# Nanobody substitutions against a LytTR family regulator

The target was a LytTR family transcriptional regulator from Chitinophagaceae, possibly one domain of it.

Target sequence: MLKPFFVYQNKILIRINPEELVCLVAEKNYTKLFLTHKRYYLVRSTLTGILKKLPPEMFIKVHRAYAVSIFFMDKVDRDQLEIGGQSVPISRRYYTSVIEQLNIIE

Starting nanobody, numbered sequentially along the chain: QVQLVEYGGGSVQAGGYLRLSCVASGSISGFFWMGWYRQAPGKERELVASIERGTIIDYADSVKGRFTISRDNAKNTVYLQMNSLKPEDTAVYYCAANGVFQPEEDYWGQGTQVTVSS

Backbone model:
């Protein structure tokens, strides 16, 4: 069982189960956390800072601005991955690191 | 431009069945979320069933055990099998979809009427 984490929303702490976190997107002043059931939260922290608080084996940075939960990665190609039928880019700089973090059975 | 088109609405007697389909078309890379809403006259629109990624399925309590949602990602199509229909299921049924990065920007079909008579 994964330990939940908390984020501030309007000065109130909201509990988030990591199993519900689909992906994270860095923006200018926030990181957007996209969850199941069409929920999202805006967190005033960097993508890298948030990832340090999350299980490192569960959330993989695929782009300087994107991190994705491995439980939602359905297909992974060189320049993109799929989440539930939707494409998400993988930058060249991150591709080798992404592959190294996956549990690949040959 | 993305378009959603519903098919399969109509009139049926109580205890009957209908199968709705919704085909998404246009310049899209796919949708993470697809679902069905319904709205009866004078009532608020309610979520009936949704499917995320093909494995995360939710139903309204009023339709559990009677309705089944499914999707075909290759065809960008979502289905709603409606069994054991009741007069209370009478409504306009709307298909909706959105991408993971714009959860507040739903795409909507124009709706299809489902009428269940006693």
């Amino acid at each position: 069982m994964l330990k939940p984490f908390f984020v501030y929303q309007n000065k109130i702490l909201i509990r988030i189960n990591p199993e519900e976190l689909v992906c994270l997107v860095a923006e200018k002043n926030y990181t957007k956390l996209f969850l199941t059931h069409k929920r999202y939260y805006l967190v005033r922290s960097t993508l890298t800072g948030i990832l340090k608080k999350l299980p490192p084996e569960m959330f993989i940075k695929v782009h300087r601005a994107y991190a994705v939960s491995i439980f939602f990665m359905d297909k992974v190609d060189r320049d993109q991955l799929e989440i539930g039928g939707q494409s998400v880019p993988i930058s060249r700089r991150y591709y080798t690191s992404v592959i190294e973090q996956l549990n690949i059975i040959e | 431009q993305v378009q959603l088109v519903e098919y399969g609405g109509g009139s049926v007697q109580a205890g009957g069945y209908l199968r709705l389909s919704c085909v998404a078309s246009g310049s899209i890379s796919g949708f993470f979320w697809m679902g069905w809403y319904r709205q009866a006259p004078g009532k608020e629109r309610e979520l009936v069933a949704s499917i995320e990624r093909g494995t995360i399925i939710d139903y309204a309590d009023s339709v559990k055990g009677r309705f089944t949602i499914s999707r075909d990602n290759a065809k960008n199509t979502v289905y709603l099998q409606m069994n054991s229909l009741k007069p209370e299921d009478t409504a306009v049924y709307y298909c909706a979809a959105n991408g993971v990065f714009q959860p507040e920007e739903d795409y909507w079909g124009q709706g299809t009427q489902v009428t269940v008579s006693s």

All structures and effects on binding here are a prediction model's presumably reasonable guesses, not measurements.

## CDR3 and CDR2 at the target's strands and loops

The first mutant carried G99I in CDR3, where glycine had only grazed target Q86. The predicted outcome was a gain of affinity. Isoleucine rested against Q86, probably adding buried surface where there had been no side chain. This mutant became the reference.

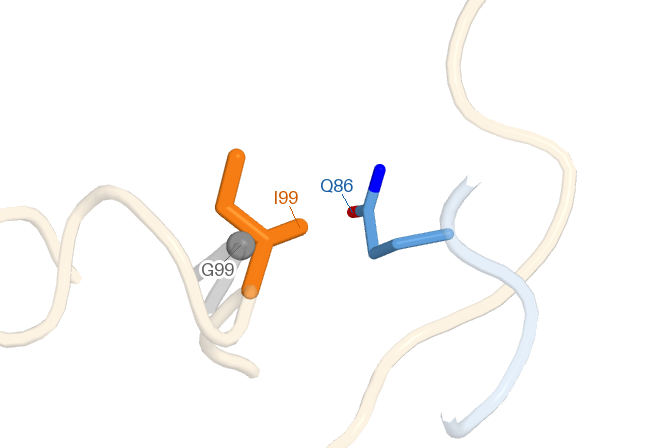
G99I beside target Q86, with the old side chain gray, the new one orange and target residues blue. These views use one predicted model apiece and draw its polar contacts as dashes; the description keeps to bonds found in a majority of the models.

Next came R53F in CDR2 with E104Y in CDR3. R53 had hydrogen-bonded to the backbone of target F71, leaned on F72 and formed a salt bridge with D74, while E104 had lain against target Y40 and hydrogen-bonded to it. The variant was predicted to bind the target worse. Y104 kept the Y40 interactions, and F53 met target V22, T36, F72 and I83, but binder F32 lost V22, F72 and I83. The new ring may have displaced F32, although neither substitution was tested alone.

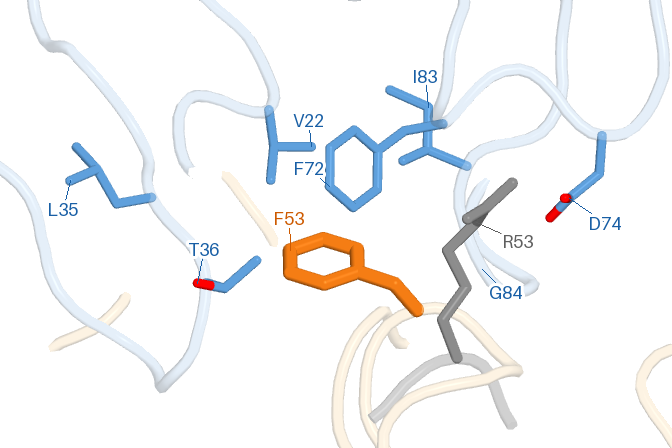
R53F among target V22, T36, F72, D74 and I83.

Another mutant paired R53N with G30S in CDR1, where glycine had skimmed target G84, G85 and Q86. Versus the reference, it was predicted to be an equally good binder, and it was not kept. S30 stayed peripheral, and N53 retained only target F72. The arginine's salt bridge and hydrogen bond therefore seemed dispensable, at least alongside G30S.

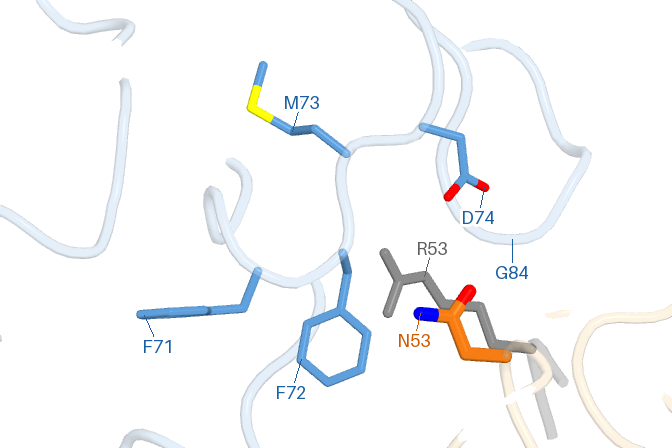
R53N near target F71, F72 and D74.

E52R was combined with E104D, which shortened the partner of target Y40. E52, in CDR2, had sat against target T36 and hydrogen-bonded to the backbone of H37. With this pair, the modelled complex seemed far more loosely bound, and no reliable placement emerged. A long cation might suit the loop bearing target H37 and K38 poorly, but this mutant could not separate the substitutions.

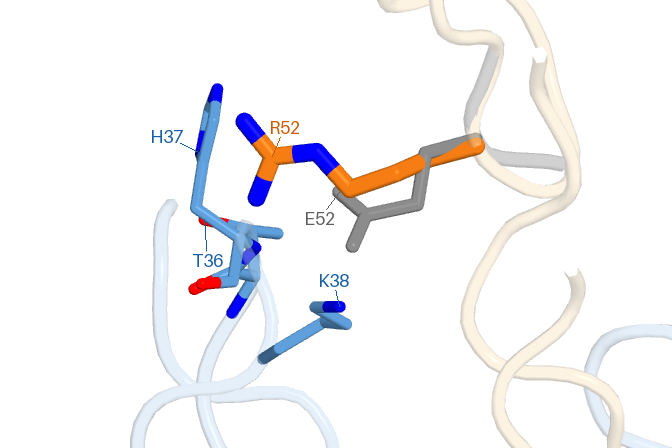
E52R near target T36, H37 and K38, laid onto the reference's pose.

## CDR1 and the contact with target Y40

F31Q replaced a CDR1 ring that had only brushed target G84. The predicted outcome was a large loss of affinity, with no dependable binding geometry. So light a contact did not explain this; F31 may instead have supported the shape of its loop.

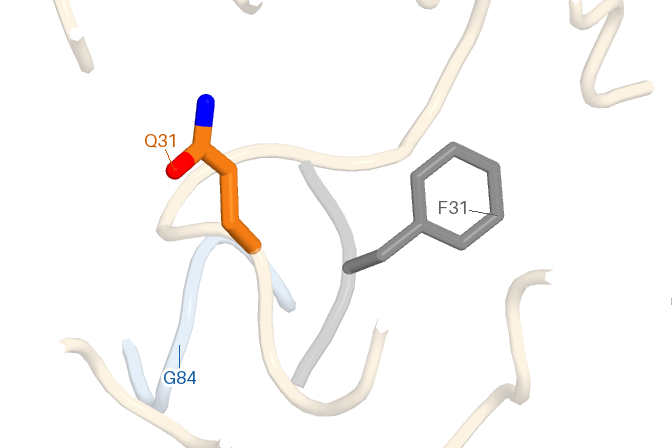
F31Q near target G84, laid onto the reference's pose.

F32I altered the neighbouring ring, which had nestled against target V22, F72 and I83. This variant was predicted to bind far worse, and its position on the target was uncertain. Hydrophobicity alone appeared insufficient, perhaps because a shorter, branched side chain could not span the patch as the flat ring had.

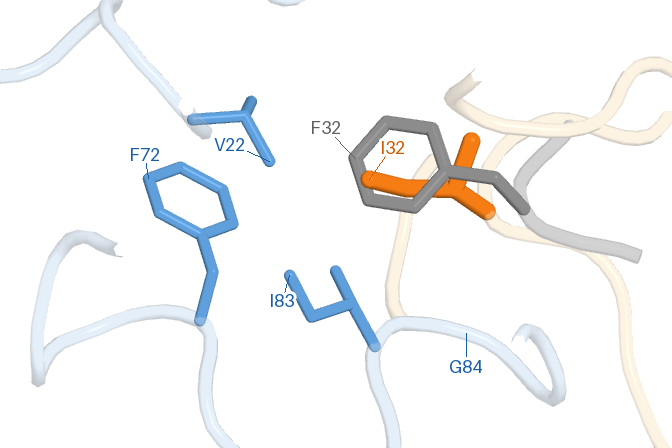
F32I beside target V22, F72, I83 and G84.

E104D was then tried alone, at the glutamate that touched and hydrogen-bonded to target Y40. It was computed to be about as good a binder as the reference, which stayed in place. Aspartate preserved both interactions, although binder I56 lost target T36. This tolerance pointed to E52R as the likelier cause of the earlier pair's large predicted loss.

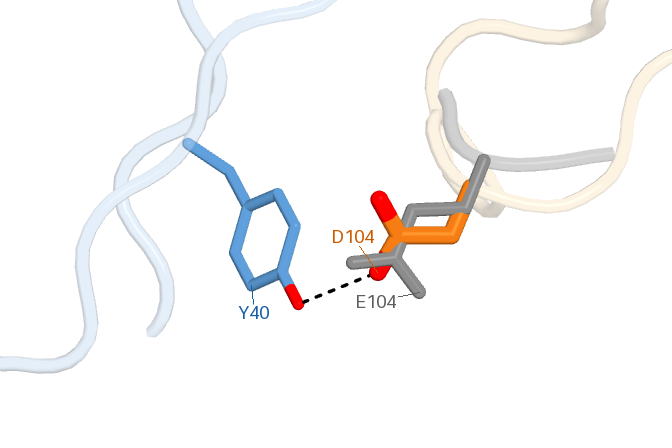
E104D beside target Y40.

G30M put a long side chain where glycine had skirted target G84, G85 and Q86. The modelled complex seemed just as tightly bound, and the substitution was set aside. Methionine reached G85, while binder F32 lost target I83 and binder F101 lost target V25. As with serine, this edge position appeared to accept a side chain without benefiting from it.

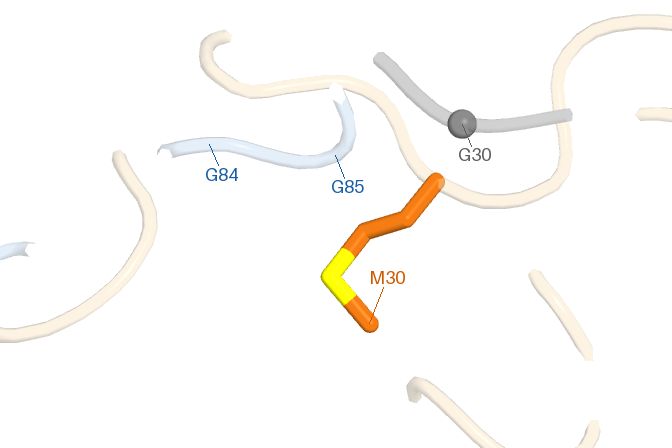
G30M beside target G84 and G85.

## The CDR3 tip and the rim of CDR2

V100L lengthened a CDR3 residue that had touched target V22 and Q86. The prediction was a gain of affinity. Leucine kept V22 and exchanged Q86 for F34 and I83, so its extra reach probably filled the hydrophobic surface of these strands better. The reference now carried G99I and V100L.

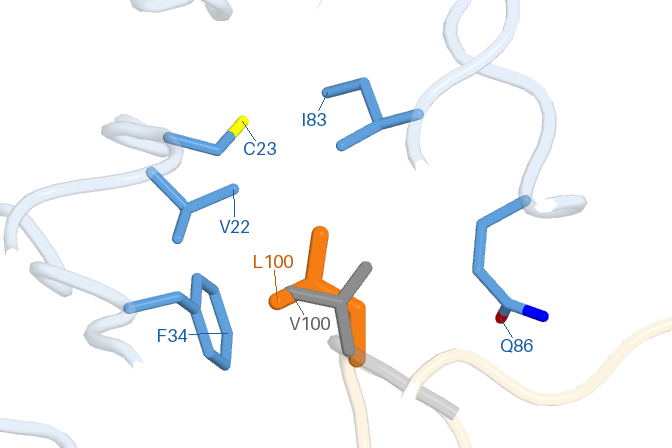
V100L among target V22, C23, F34, I83 and Q86.

D58K reversed a charge at the end of CDR2, where aspartate had hydrogen-bonded to target H37. The variant was expected to bind about equally well and was not adopted. Lysine lay against H37, and new contacts formed between binder R53 and target D74 and between binder L100 and target Q86. Either charge seemed acceptable, perhaps because the position was exposed to solvent.

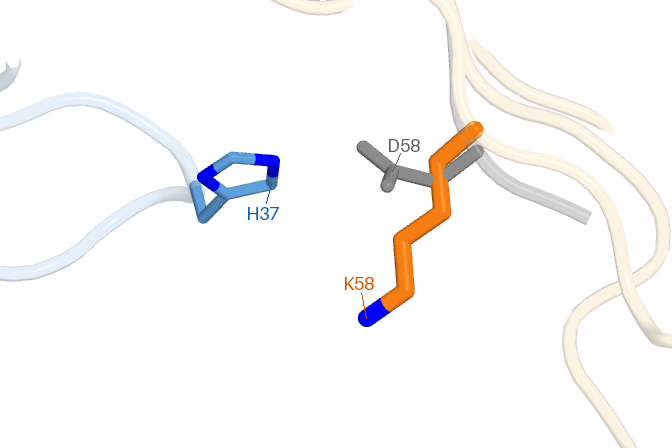
D58K beside target H37.

I99R and F101L were introduced together in CDR3. I99 had rested on target Q86, and F101 had covered target C23, V25, F34 and V88. Versus the reference, this mutant was predicted to be the stronger binder. R99 still lay along Q86, while L101 kept C23 and F34, gave up V25 and V88, and touched Q86. Binder Q102 and the backbones of L100 and L101 gained hydrogen bonds to Q86, as binder G30 lost its own. L100 also traded target F34 for G84, and binder F32 lost target I83. The loop may have settled more closely around Q86, though neither substitution could be credited alone. Both entered the reference.

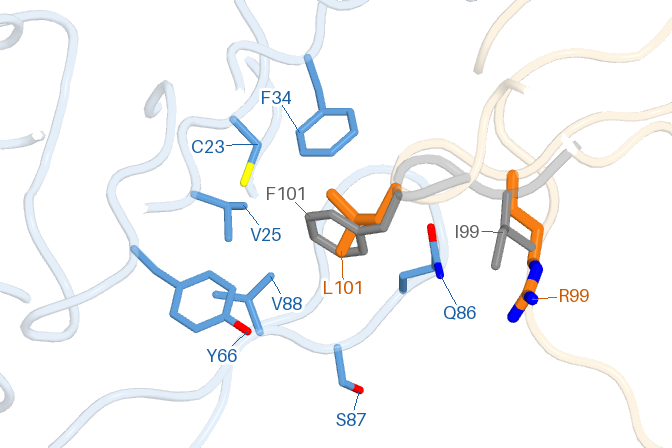
F101L and I99R near target C23, V25, F34, Q86 and V88.

## Around target H37, K38 and Q86

E52T shortened the residue that touched target T36 and hydrogen-bonded to the H37 backbone. The modelled complex seemed more loosely bound. Threonine scarcely reached T36 and made no such bond, and new contacts from binder R53 to target G84 and G85 evidently did not compensate. Together with the E52R mutant, this suggested a need for both glutamate's reach and its ability to accept a hydrogen bond.

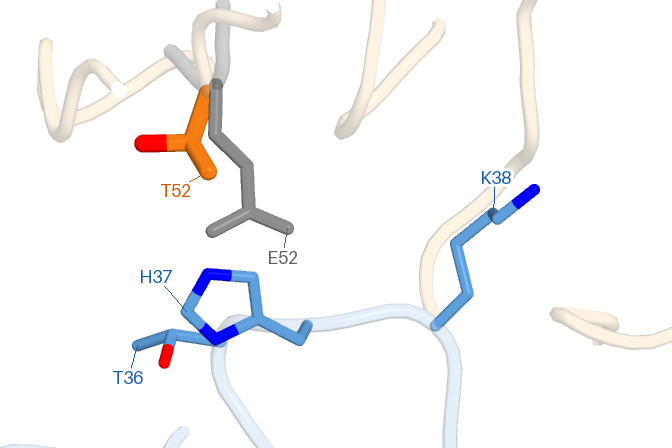
E52T near target T36, H37 and K38.

W33D exchanged the CDR1 indole lying against target K38 for an acid. The predicted outcome was a large loss of affinity. Aspartate hardly met K38 and formed no salt bridge. The broad ring had probably shielded the lysine's hydrocarbon stem in a way that a small opposite charge could not.

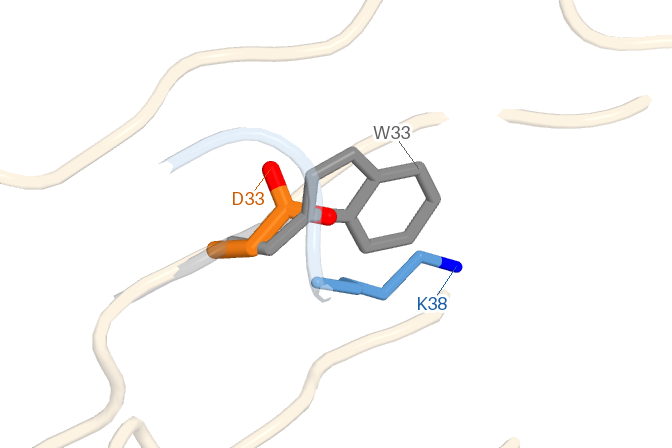
W33D beside target K38.

I28L in CDR1 was paired with D58K; neither original residue had a persistent target contact in this reference. The variant was predicted to bind less well. L28 stayed clear of the target, K58 touched target H37, and binder D106 gained a salt bridge to target K38, but binder R99 and Q102 lost target Q86. Since D58K had appeared neutral in an earlier background, I28L may have acted through loop shape, though it was never isolated.

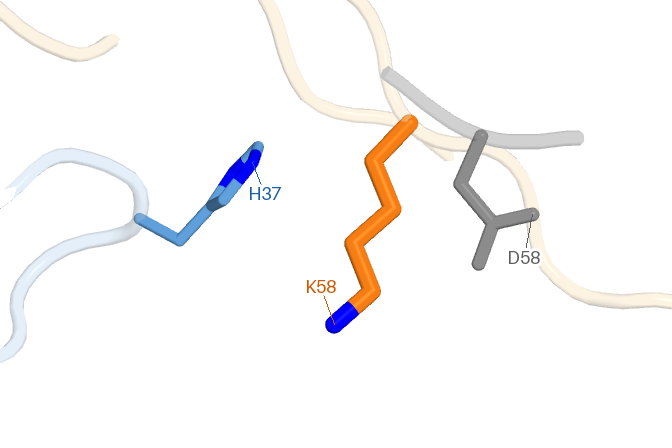
D58K beside target H37.

L101N made a polar residue of the leucine that touched target C23, F34 and Q86 and hydrogen-bonded to Q86 through its backbone. Versus the reference, it was computed to be the weaker binder. Asparagine kept F34 and a hydrogen bond to Q86 but lost C23. Binder L100 also lost target I83 and G84, and binder Q102 lost its Q86 bond. New CDR1 backbone bonds to target Q86 and S87 apparently could not replace the nonpolar contact.

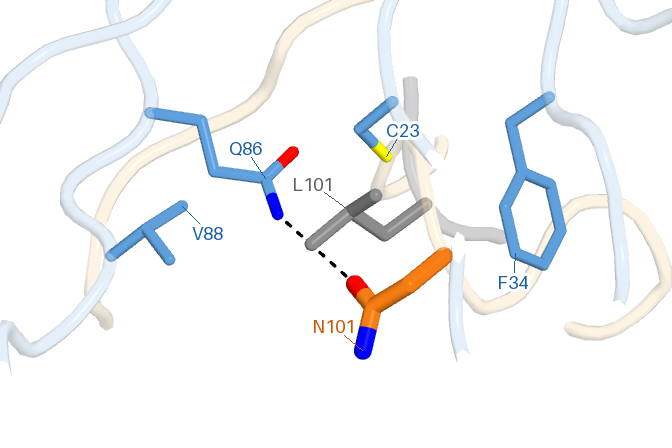
L101N among target C23, F34, Q86 and V88.

W33D was also combined with D58K, replacing the ring against target K38 and an aspartate with no stable contact. The modelled complex seemed more loosely bound, though the drop was smaller than with W33D alone. D33 now touched K38, and K58 touched target H37. These contacts may have softened the loss without matching the indole's broad surface.

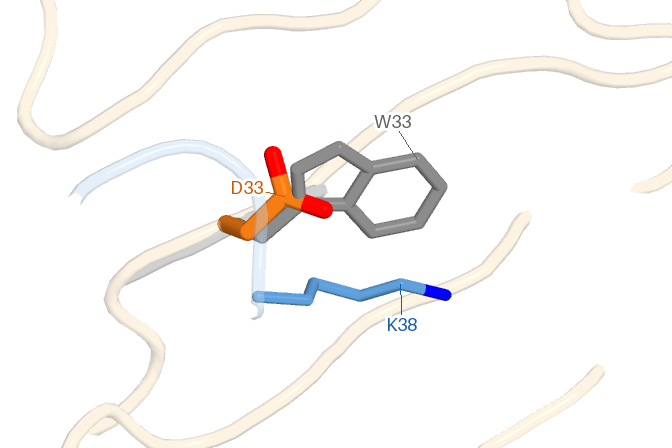
W33D beside target K38.

## What the predictions favor

The best design was the reference established by I99R and F101L. It differed from the start by G99R, V100L and F101L, had a confidently modelled interface and was predicted to bind far better.

Final sequence: QVQLVEYGGGSVQAGGYLRLSCVASGSISGFFWMGWYRQAPGKERELVASIERGTIIDYADSVKGRFTISRDNAKNTVYLQMNSLKPEDTAVYYCAANRLLQPEEDYWGQGTQVTVSS

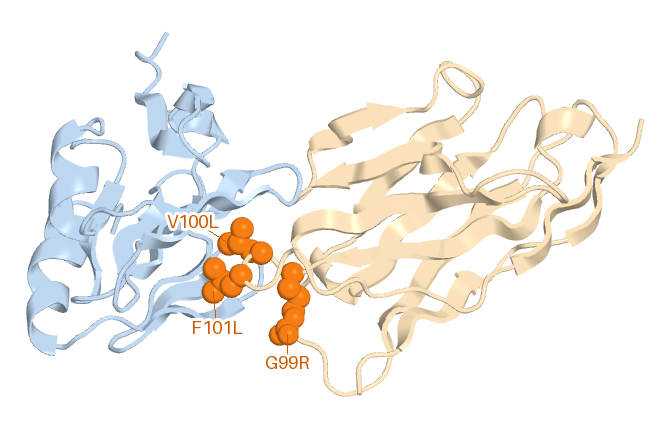
The final complex, with the target pale blue, the binder pale orange and side chains that differ from the start as orange spheres.

The predictions favored nonpolar side chains over the target's strands: leucine at binder position 100 against V22 and I83, and leucine at 101 against C23 and F34. Target Q86 was the main polar partner of CDR3, contacted by R99 and hydrogen-bonded by Q102 and the backbones of both leucines. Binder P103, never varied, rested on target F34, K38 and Y40.

Outside CDR3, the models favored phenylalanine at binder position 32 against target V22 and F72, tryptophan at 33 against target K38, and glutamate at 52 for the backbone of target H37. Binder positions 30, 58 and 104 appeared more forgiving, and 53 accepted asparagine alongside G30S.

The predictions argued against replacing the aromatic rings at binder positions 31 to 33, even the one that scarcely met the target, and against shortening E52 or making position 101 polar. Arginine at 52, phenylalanine at 53 and leucine at 28 were also suspect, although each was seen only with another substitution.